The surface that this antibody Fv came to cover on osmotically inducible protein OsmC comprised a loop of mixed charged and hydrophobic residues, a helix lysine and a neighbouring patch of β-strands.

Target sequence: MIMVKATINKEHYACSVTNGSHEIIVDEPVELGGTHKGFAPKGLLMASLASCVAITLRMYADRKEWPVDKIEVEVNIGTENNETVFFEEITCTGQLTDEQKTRLEDIASKCPVSKLLTVGHEVRSKVL

Starting Fv: VH: QVQLQESGPGLVKPSETLSLTCTVSGFIYEDQADHWVRQAPGKGLEWLGVITESGKTTYNTPFTSRLTISVDTSKNQFSLKLSSVTAADTAVYYCARSNDSTIDHWGQGTLVTVSS VL: EIVLTQSPDFQSVTPKEKVTITCRASQSVDSMLHWYQQKPDQSPKLLIKHASTLLSGIPSRFSGSGSGTDFTLTINSLEAEDAATYYCQQFYSQIRTFGQGTKLEIK

Structure prediction before any mutation:
């Protein structure tokens, strides 16, 4: 089971988030009364998707021995037809054919975080 | 790819209400907020206020009694109303958007003249 | 209200010179300060965020430094296209303020 713990004190709104091995600061923008010391929660969700795609593509390109030097993934959230949509822009630096780039686009949709985001989930809450 | 466009009357009479609308198109980025900034001819930039996606507003202190900023999410628009205007309110009015507390997108600005 | 005072108000400069613009805050704003460039009849353009972070696409001759109350924008080798008015802007407060502006002209 993956565990992530966020801890926030009375100060607005920097919180420490850890998985036991790594720690990051999450905050809110100044407009919401935060101190801008880290990603806001929605930005962290987008970072999760962007990094998942980047890592998945790197693993795939290396397995295929394709000459990919750098992979950049930009994630944006938008609205289409009153639905929230995640948009990914992927830039691969290297000597790649158009066919190879098309294949990388297909693989990008198969990362675990992409799969989680494409379906609805139940969130259950309990205050102890 | 975010674009902002101001619209509204370019001429307003003294003591009346200045009313502008900003239409926003393009991607929505996290923690966005929408701002109004003005610039009197030959002068510097003056921040007027901001509205968040949830509708929370903050106004610059001199404008708290005269300024209303509102949002219409169904039209991707936000608006400015400034009441009881005088010639001192003549300026180019910019709408702008901030992402992560950074104003990084601006409309082209619209000149509003307050004159009899 | 956090007042930002820029210096100088105006400077006539020769291409290739080093230009330094300062911004002094009436209280500490930590590093929560941006720099904008505005050319005549144009909207402001963000150059540097959070005191020192240069935006992608902005020439490396631009740099920012400082924290607390004293901030500096530097143009290390001025180009003719850099003639503009420059503004600092703090985002420490929910109520934003801009400096009064520094106008650079080419000699």
């Amino acid at each position: 089971m993956i565990m992530v713990k966020a801890t926030i004190n009375k100060e607005h709104y920097a919180c420490s988030v850890t998985n036991g091995s790594h720690e990051i600061i999450v905050d809110e923008p100044v407009e919401l009364g935060g101190t801008h010391k880290g990603f806001a929660p929605k930005g962290l969700l987008m970072a999760s998707l962007a990094s998942c795609v980047a890592i998945t593509l790197r693993m795939y390109a290396d397995r295929k021995e394709w000459p990919v030097d750098k992979i950049e993934v930009e994630v944006n959230i938008g609205t289409e037809n009153n639905e929230t949509v995640f948009f990914e822009e992927i830039t691969c630096t290297g000597q790649l054919t158009d066919e190879q780039k098309t294949r990388l686009e297909d693989i990008a949709s198969k990362c675990p975080v992409s799969k989680l985001l494409t379906v609805g989930h139940e969130v259950r809450s309990k205050v102890l | 790819q975010v674009q902002l466009q101001e619209s509204g009357p370019g001429l307003v009479k003294p003591s009346e209400t200045l009313s502008l609308t900003c239409t926003v198109s393009g991607f929505i980025y996290e923690d966005q907020a929408d701002h109004w900034v003005r610039q009197a001819p030959g002068k510097g930039l003056e921040w007027l206020g901001v509205i968040t996606e949830s509708g929370k507003t903050t106004y610059n202190t001199p404008f708290t009694s005269r300024l209303t900023i509102s949002v219409d999410t169904s039209k991707n628009q936000f608006s400015l109303k400034l009441s009881s205007v005088t010639a001192a309110d003549t300026a180019v009015y910019y709408c702008a958007r901030s992402n992560d507390s950074t104003i990084d997108h601006w409309g082209q600005g619209t000149l509003v003249t307050v004159s009899s | 209200e956090i007042v930002l005072t820029q210096s100088p108000d105006f400077q006539s400069v020769t291409p290739k010179e080093k230009v330094t613009i300062t911004c002094r805050a009436s209280q500490s704003v930590d590093s929560m300060l941006h720099w904008y460039q505005q050319k005549p009849d144009q909207s402001p353009k963000l150059l540097i965020k959070h005191a020192s972070t240069l935006l992608s696409g902005i020439p490396s001759r631009f740099s920012g430094s400082g924290s607390g109350t004293d901030f500096t924008l530097t143009i290390n080798s001025l180009e003719a296209e850099d003639a503009a008015t420059y503004y600092c802007q703090q985002f420490y407060s929910q109520i934003r303020t801009f400096g009064q502006g520094t106008k650079l002209e080419i000699k």

All structures and outcomes here were predicted, and none rests on a binding measurement. Residues were numbered sequentially along each chain, not by an antibody scheme. Each trial modified the best design so far, called the parent, and was compared with it.

### Trial 1

With heavy-chain E30V in place, predicted binding rose. The starting Fv could not be placed reliably on the target, whereas the new CDR-H1 valine rested against target I77. A small hydrophobic side chain probably suited this strand better than a carboxylate. The substitution was kept.

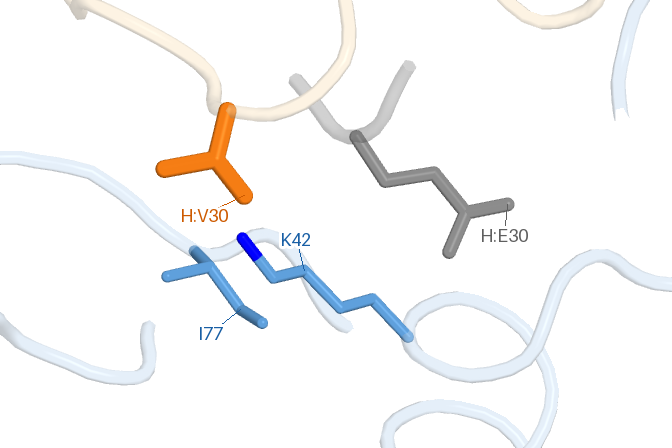
Heavy-chain E30V near target K42 and I77, with the old binder laid onto the new pose (old side chain gray, new orange, target residues blue). Only one of the repeated predictions is pictured each time, with dashes for its possible hydrogen bonds; some don't hold up in repeat predictions, and the text doesn't count them.

### Trial 2

Once heavy-chain F27Y/D100E was introduced, the Fv was predicted to bind far more loosely. In the parent, heavy-chain F27 lay against target F87, and heavy-chain D100 hydrogen-bonded to target H36. The variant had no dependable pose. Either the added hydroxyl or the longer acid may have disturbed a close fit.

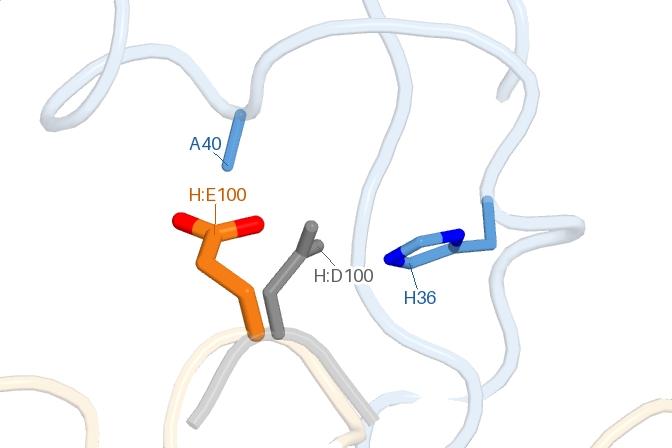
Heavy-chain D100E with target H36 and A40.

### Trial 3

As a result of heavy-chain I28L/Q32Y and light-chain M32L, predicted affinity was reduced. Light-chain residue 32 exchanged packing against target H36 for a glancing contact with target T35. Heavy-chain residue 28, which had grazed target I77 to T79, now brushed only I77, and heavy-chain residue 32 made no lasting contact in either form. No single cause was isolated.

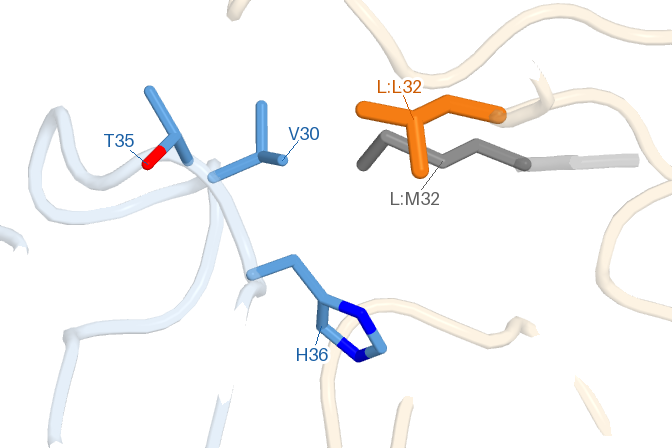
Light-chain M32L with target V30, T35 and H36.

### Trial 4

Modelled binding after light-chain Y92K/R96V improved. Light-chain residue 96 gave up its salt bridge to target E31, while light-chain residue 92 still only skimmed target V30. Elsewhere, heavy-chain T52 and K56 released target E31, and light-chain F91 left target H36. In exchange, the heavy-chain S101 backbone hydrogen-bonded to target E31, heavy-chain D31 met target L32, and light-chain M32 met target V30. The target loop apparently settled differently between the chains, which may have outweighed the lost salt bridge. Both substitutions were retained.

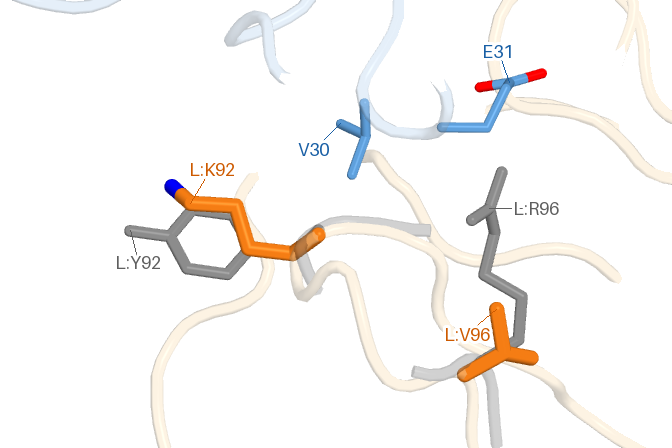
Light-chain Y92K/R96V with target V30 and E31.

### Trial 5

With heavy-chain D31Y/T52Y/S98N in place, predicted binding fell sharply. Heavy-chain D31 and T52 had packed against target L32, and heavy-chain S98 had hydrogen-bonded to target E31. Although an acid near target E28 was removed, no reliable pose remained. The larger side chains may have crowded the loop.

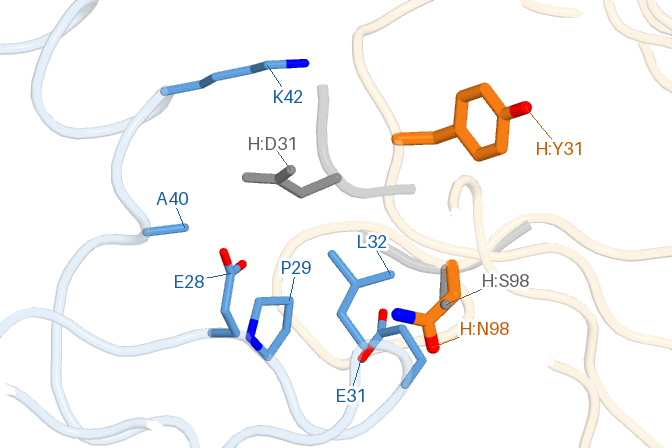
Heavy-chain D31Y/S98N laid onto the parent's pose, near target E28, E31, L32 and K42.

### Trial 6

Once heavy-chain V30W/D100H was introduced, the Fv was expected to bind more loosely. The valine had contacted target K42; the tryptophan also reached target I77, G78 and T84 and hydrogen-bonded to target T79. The new histidine kept only the aspartate's backbone hydrogen bond to target H36, although light-chain H50 now packed there. Broader strand contact perhaps failed to offset a poorer hold on the loop.

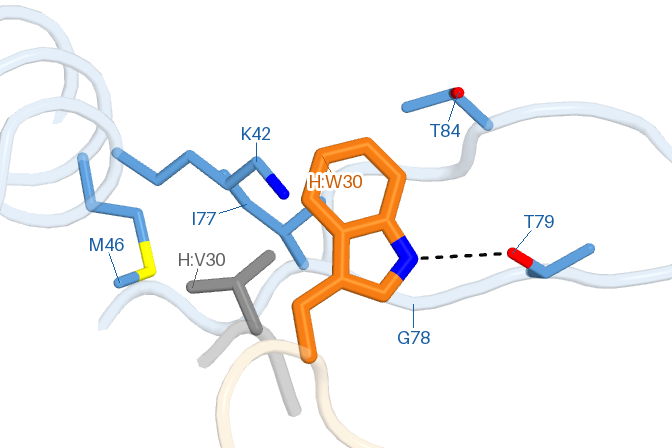
Heavy-chain V30W with target K42, I77, G78, T79 and T84.

### Trial 7

As a result of heavy-chain S101G and light-chain F91N, much predicted affinity was lost. The serine had hydrogen-bonded to target E31 and the target V30 backbone, while the phenylalanine covered both residues. Removing the hydroxyl and the ring probably dismantled the loop's seat, and the variant could not be placed with confidence.

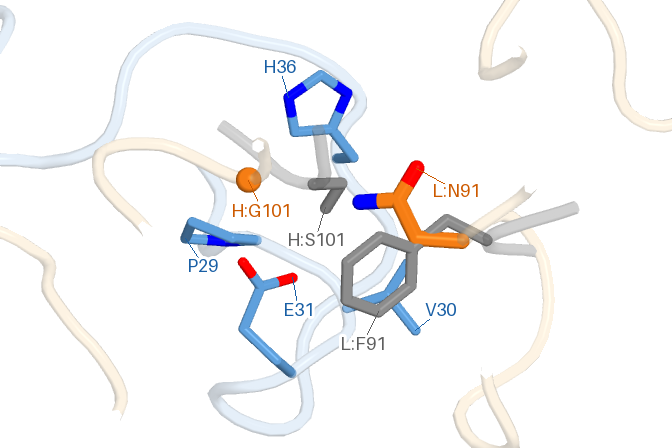
Heavy-chain S101G and light-chain F91N with target V30, E31 and H36.

### Trial 8

Computed binding after light-chain M32L/Q94I improved. The leucine kept the methionine's contact with target H36 but left target V30. The isoleucine packed against target V30 and E31, where glutamine had met only V30, and light-chain D30 gained a salt bridge to target K37. Added nonpolar cover and the new ion pair may both have helped. This variant became the parent.

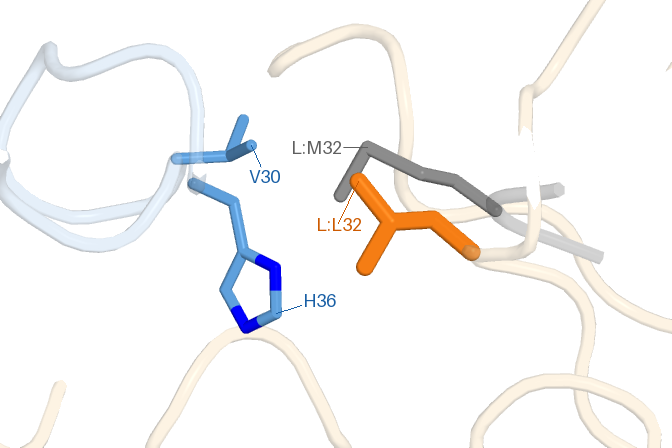
Light-chain M32L with target V30 and H36.

### Trial 9

With light-chain L32F in place, predicted binding fell. The ring still lay against target H36, but the salt bridge between light-chain D30 and target K37 disappeared. The extra bulk may have displaced the adjoining part of CDR-L1.

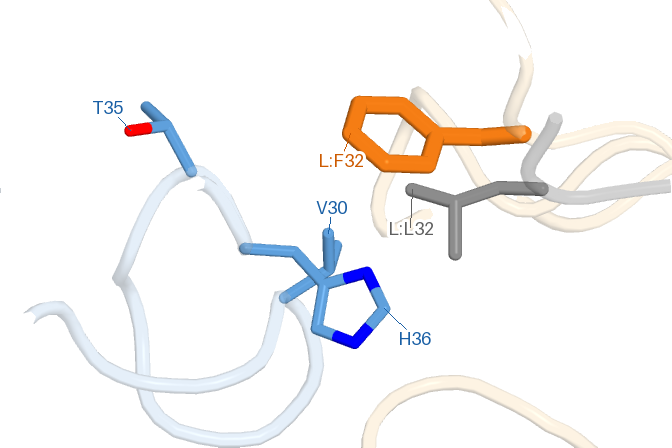
Light-chain L32F with target V30, T35 and H36.

### Trial 10

Once heavy-chain I28L and light-chain S52T were introduced, the Fv was predicted to bind about as before. Heavy-chain residue 28 went from faint contact with target G78 and T79 to a main-chain hydrogen bond with T79, which requires no particular side chain. Light-chain residue 52 stayed out of steady contact. Neither substitution was kept.

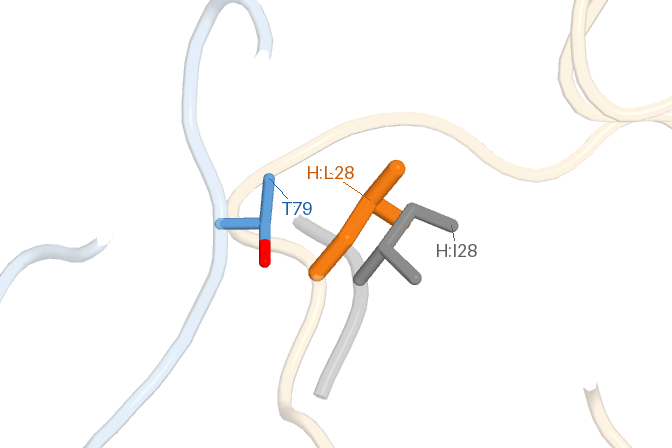
Heavy-chain I28L with target T79.

### Trial 11

As a result of heavy-chain A33R and light-chain F91I, predicted affinity dropped steeply. Both original residues had packed against target E31, and the phenylalanine also against target V30. No trustworthy pose emerged. Despite its complementary charge, arginine may not have fitted the alanine's space, or isoleucine may have replaced the flat ring poorly.

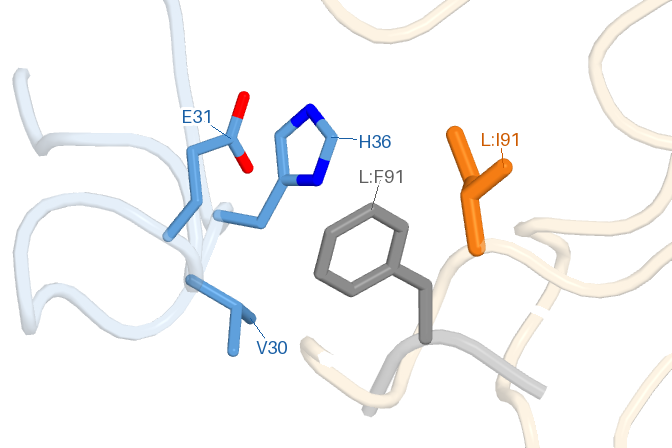
Light-chain F91I with target V30, E31 and H36.

### Trial 12

Modelled binding after heavy-chain D31I/T52K/S101Y was greatly reduced. The aspartate had formed a salt bridge with target K42 and, like the threonine, touched target L32. The serine had hydrogen-bonded to target V30 and E31. The pose became uncertain, plausibly through the lost ion pair, a lysine beside a hydrophobic residue, or a tyrosine too large for the serine's site.

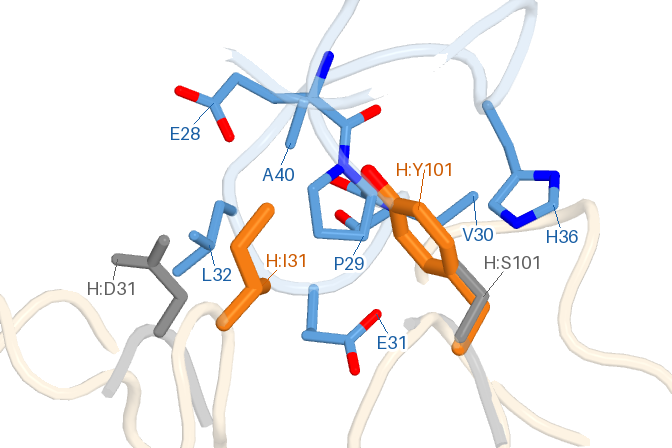
Heavy-chain D31I/S101Y laid onto the parent's pose, near target E28, V30, E31, L32 and H36.

### Trial 13

With light-chain S31N in place, predicted binding stayed level. Neither side chain engaged the target steadily, which probably made this polar exchange inconsequential. The parent was retained.

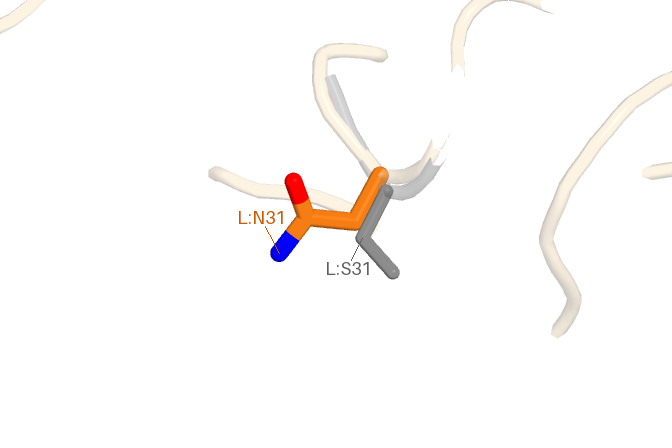
Light-chain S31N, with no target residue close enough to draw.

### Trial 14

Once heavy-chain T102V and light-chain D30E were introduced, the Fv was expected to bind much as before. Threonine and valine each only grazed target E31, and either acid paired with target K37, suggesting that this salt bridge tolerated both lengths. Neither substitution was carried forward.

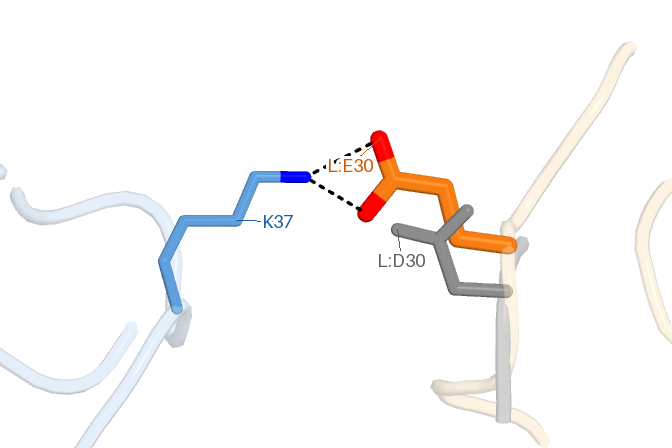
Light-chain D30E with target K37.

### Trial 15

As a result of heavy-chain Q32Y/T52V and light-chain D30E, predicted affinity was gained. The contacts did not explain why: heavy-chain residue 32 still had no steady partner, heavy-chain residue 52 still met target L32, and the salt bridge to target K37 persisted. Valine, shaped like threonine but nonpolar, may have suited the leucine better, though it was not tested alone. All three substitutions were kept.

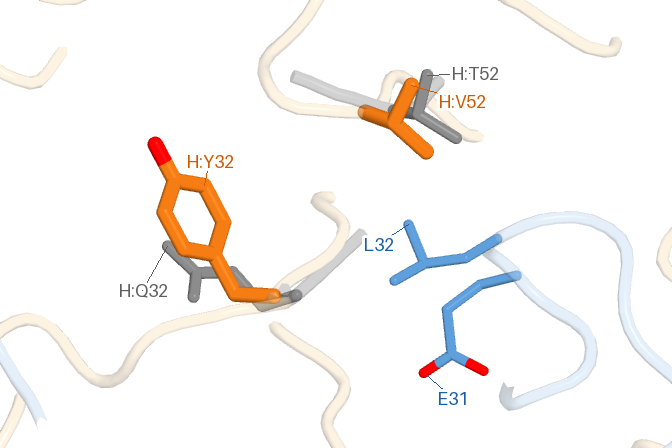
Heavy-chain Q32Y/T52V with target E31 and L32.

### Trial 16

Computed binding after heavy-chain V30E/V52T and light-chain L32F was much reduced. Heavy-chain residue 30 gained a salt bridge to target K42 but lost its packing against target K42 and I77 and its main-chain hydrogen bond to I77. The threonine still met target L32, and the phenylalanine target H36. The result agreed with trials 1 and 9, which had separately disfavoured this glutamate and this phenylalanine.

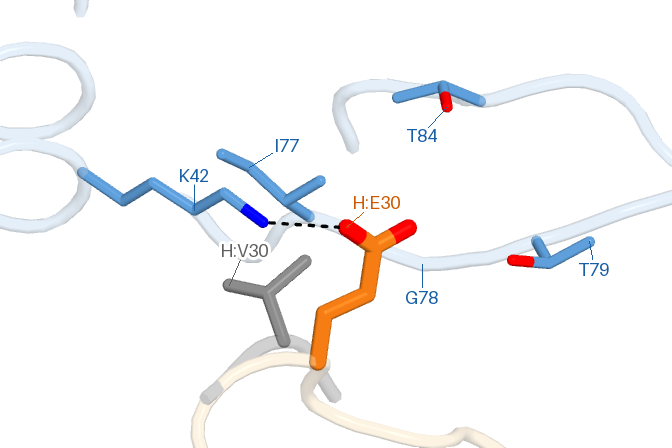
Heavy-chain V30E with target K42, I77, G78 and T79.

### Trial 17

With heavy-chain F27W/S98Y and light-chain I94Y in place, predicted binding fell markedly. The phenylalanine had lain across target N76, I77, G78 and F87, the serine had hydrogen-bonded to target E31, and the isoleucine had covered target V30 and E31. The variant lacked a credible pose, perhaps because larger aromatics overfilled one or more sites.

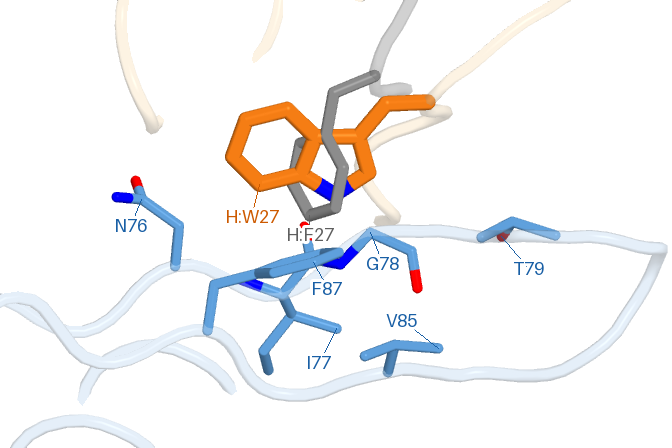
Heavy-chain F27W with target N76, I77, G78 and F87.

### Final design and interface preferences

The best design came from trial 15 and carried heavy-chain E30V/Q32Y/T52V and light-chain D30E/M32L/Y92K/Q94I/R96V. It was predicted to bind far better than the starting Fv, with moderate confidence in the interface.

Final Fv: VH: QVQLQESGPGLVKPSETLSLTCTVSGFIYVDYADHWVRQAPGKGLEWLGVIVESGKTTYNTPFTSRLTISVDTSKNQFSLKLSSVTAADTAVYYCARSNDSTIDHWGQGTLVTVSS VL: EIVLTQSPDFQSVTPKEKVTITCRASQSVESLLHWYQQKPDQSPKLLIKHASTLLSGIPSRFSGSGSGTDFTLTINSLEAEDAATYYCQQFKSIIVTFGQGTKLEIK

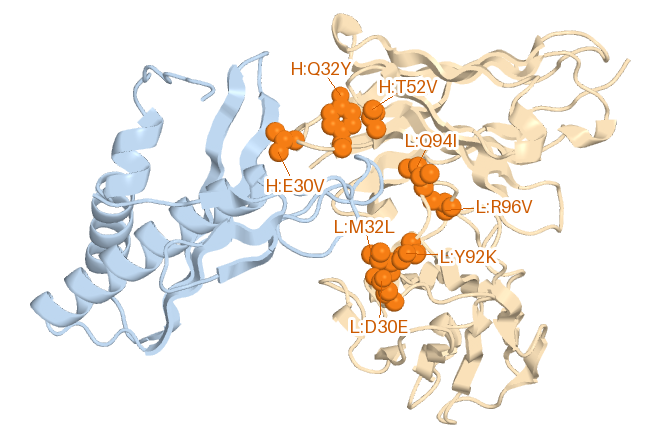
The final complex, with the target pale blue, the binder pale orange and side chains that differ from the start as orange spheres.

At the target loop, the predictions favoured small residues around target E31: heavy-chain A33 and the hydrogen-bonding S98 and S101. Nonpolar side chains surrounded these, with light-chain F91 and I94 on target V30 and E31, and heavy-chain V52 on target L32. Heavy-chain D100 and light-chain L32 and H50 held target H36, while acids at light-chain position 30 and heavy-chain position 31 paired with target K37 and K42, respectively.

Along the strands, the favoured design combined hydrophobic packing by heavy-chain F27 and V30 with main-chain hydrogen bonds to target I77 and T79. The predictions argued most directly against glutamate at heavy-chain position 30 and phenylalanine at light-chain position 32. They also disfavoured enlarging the small residues around target E31 or replacing heavy-chain F27, heavy-chain D100 or light-chain F91, although that evidence came only from combined substitutions.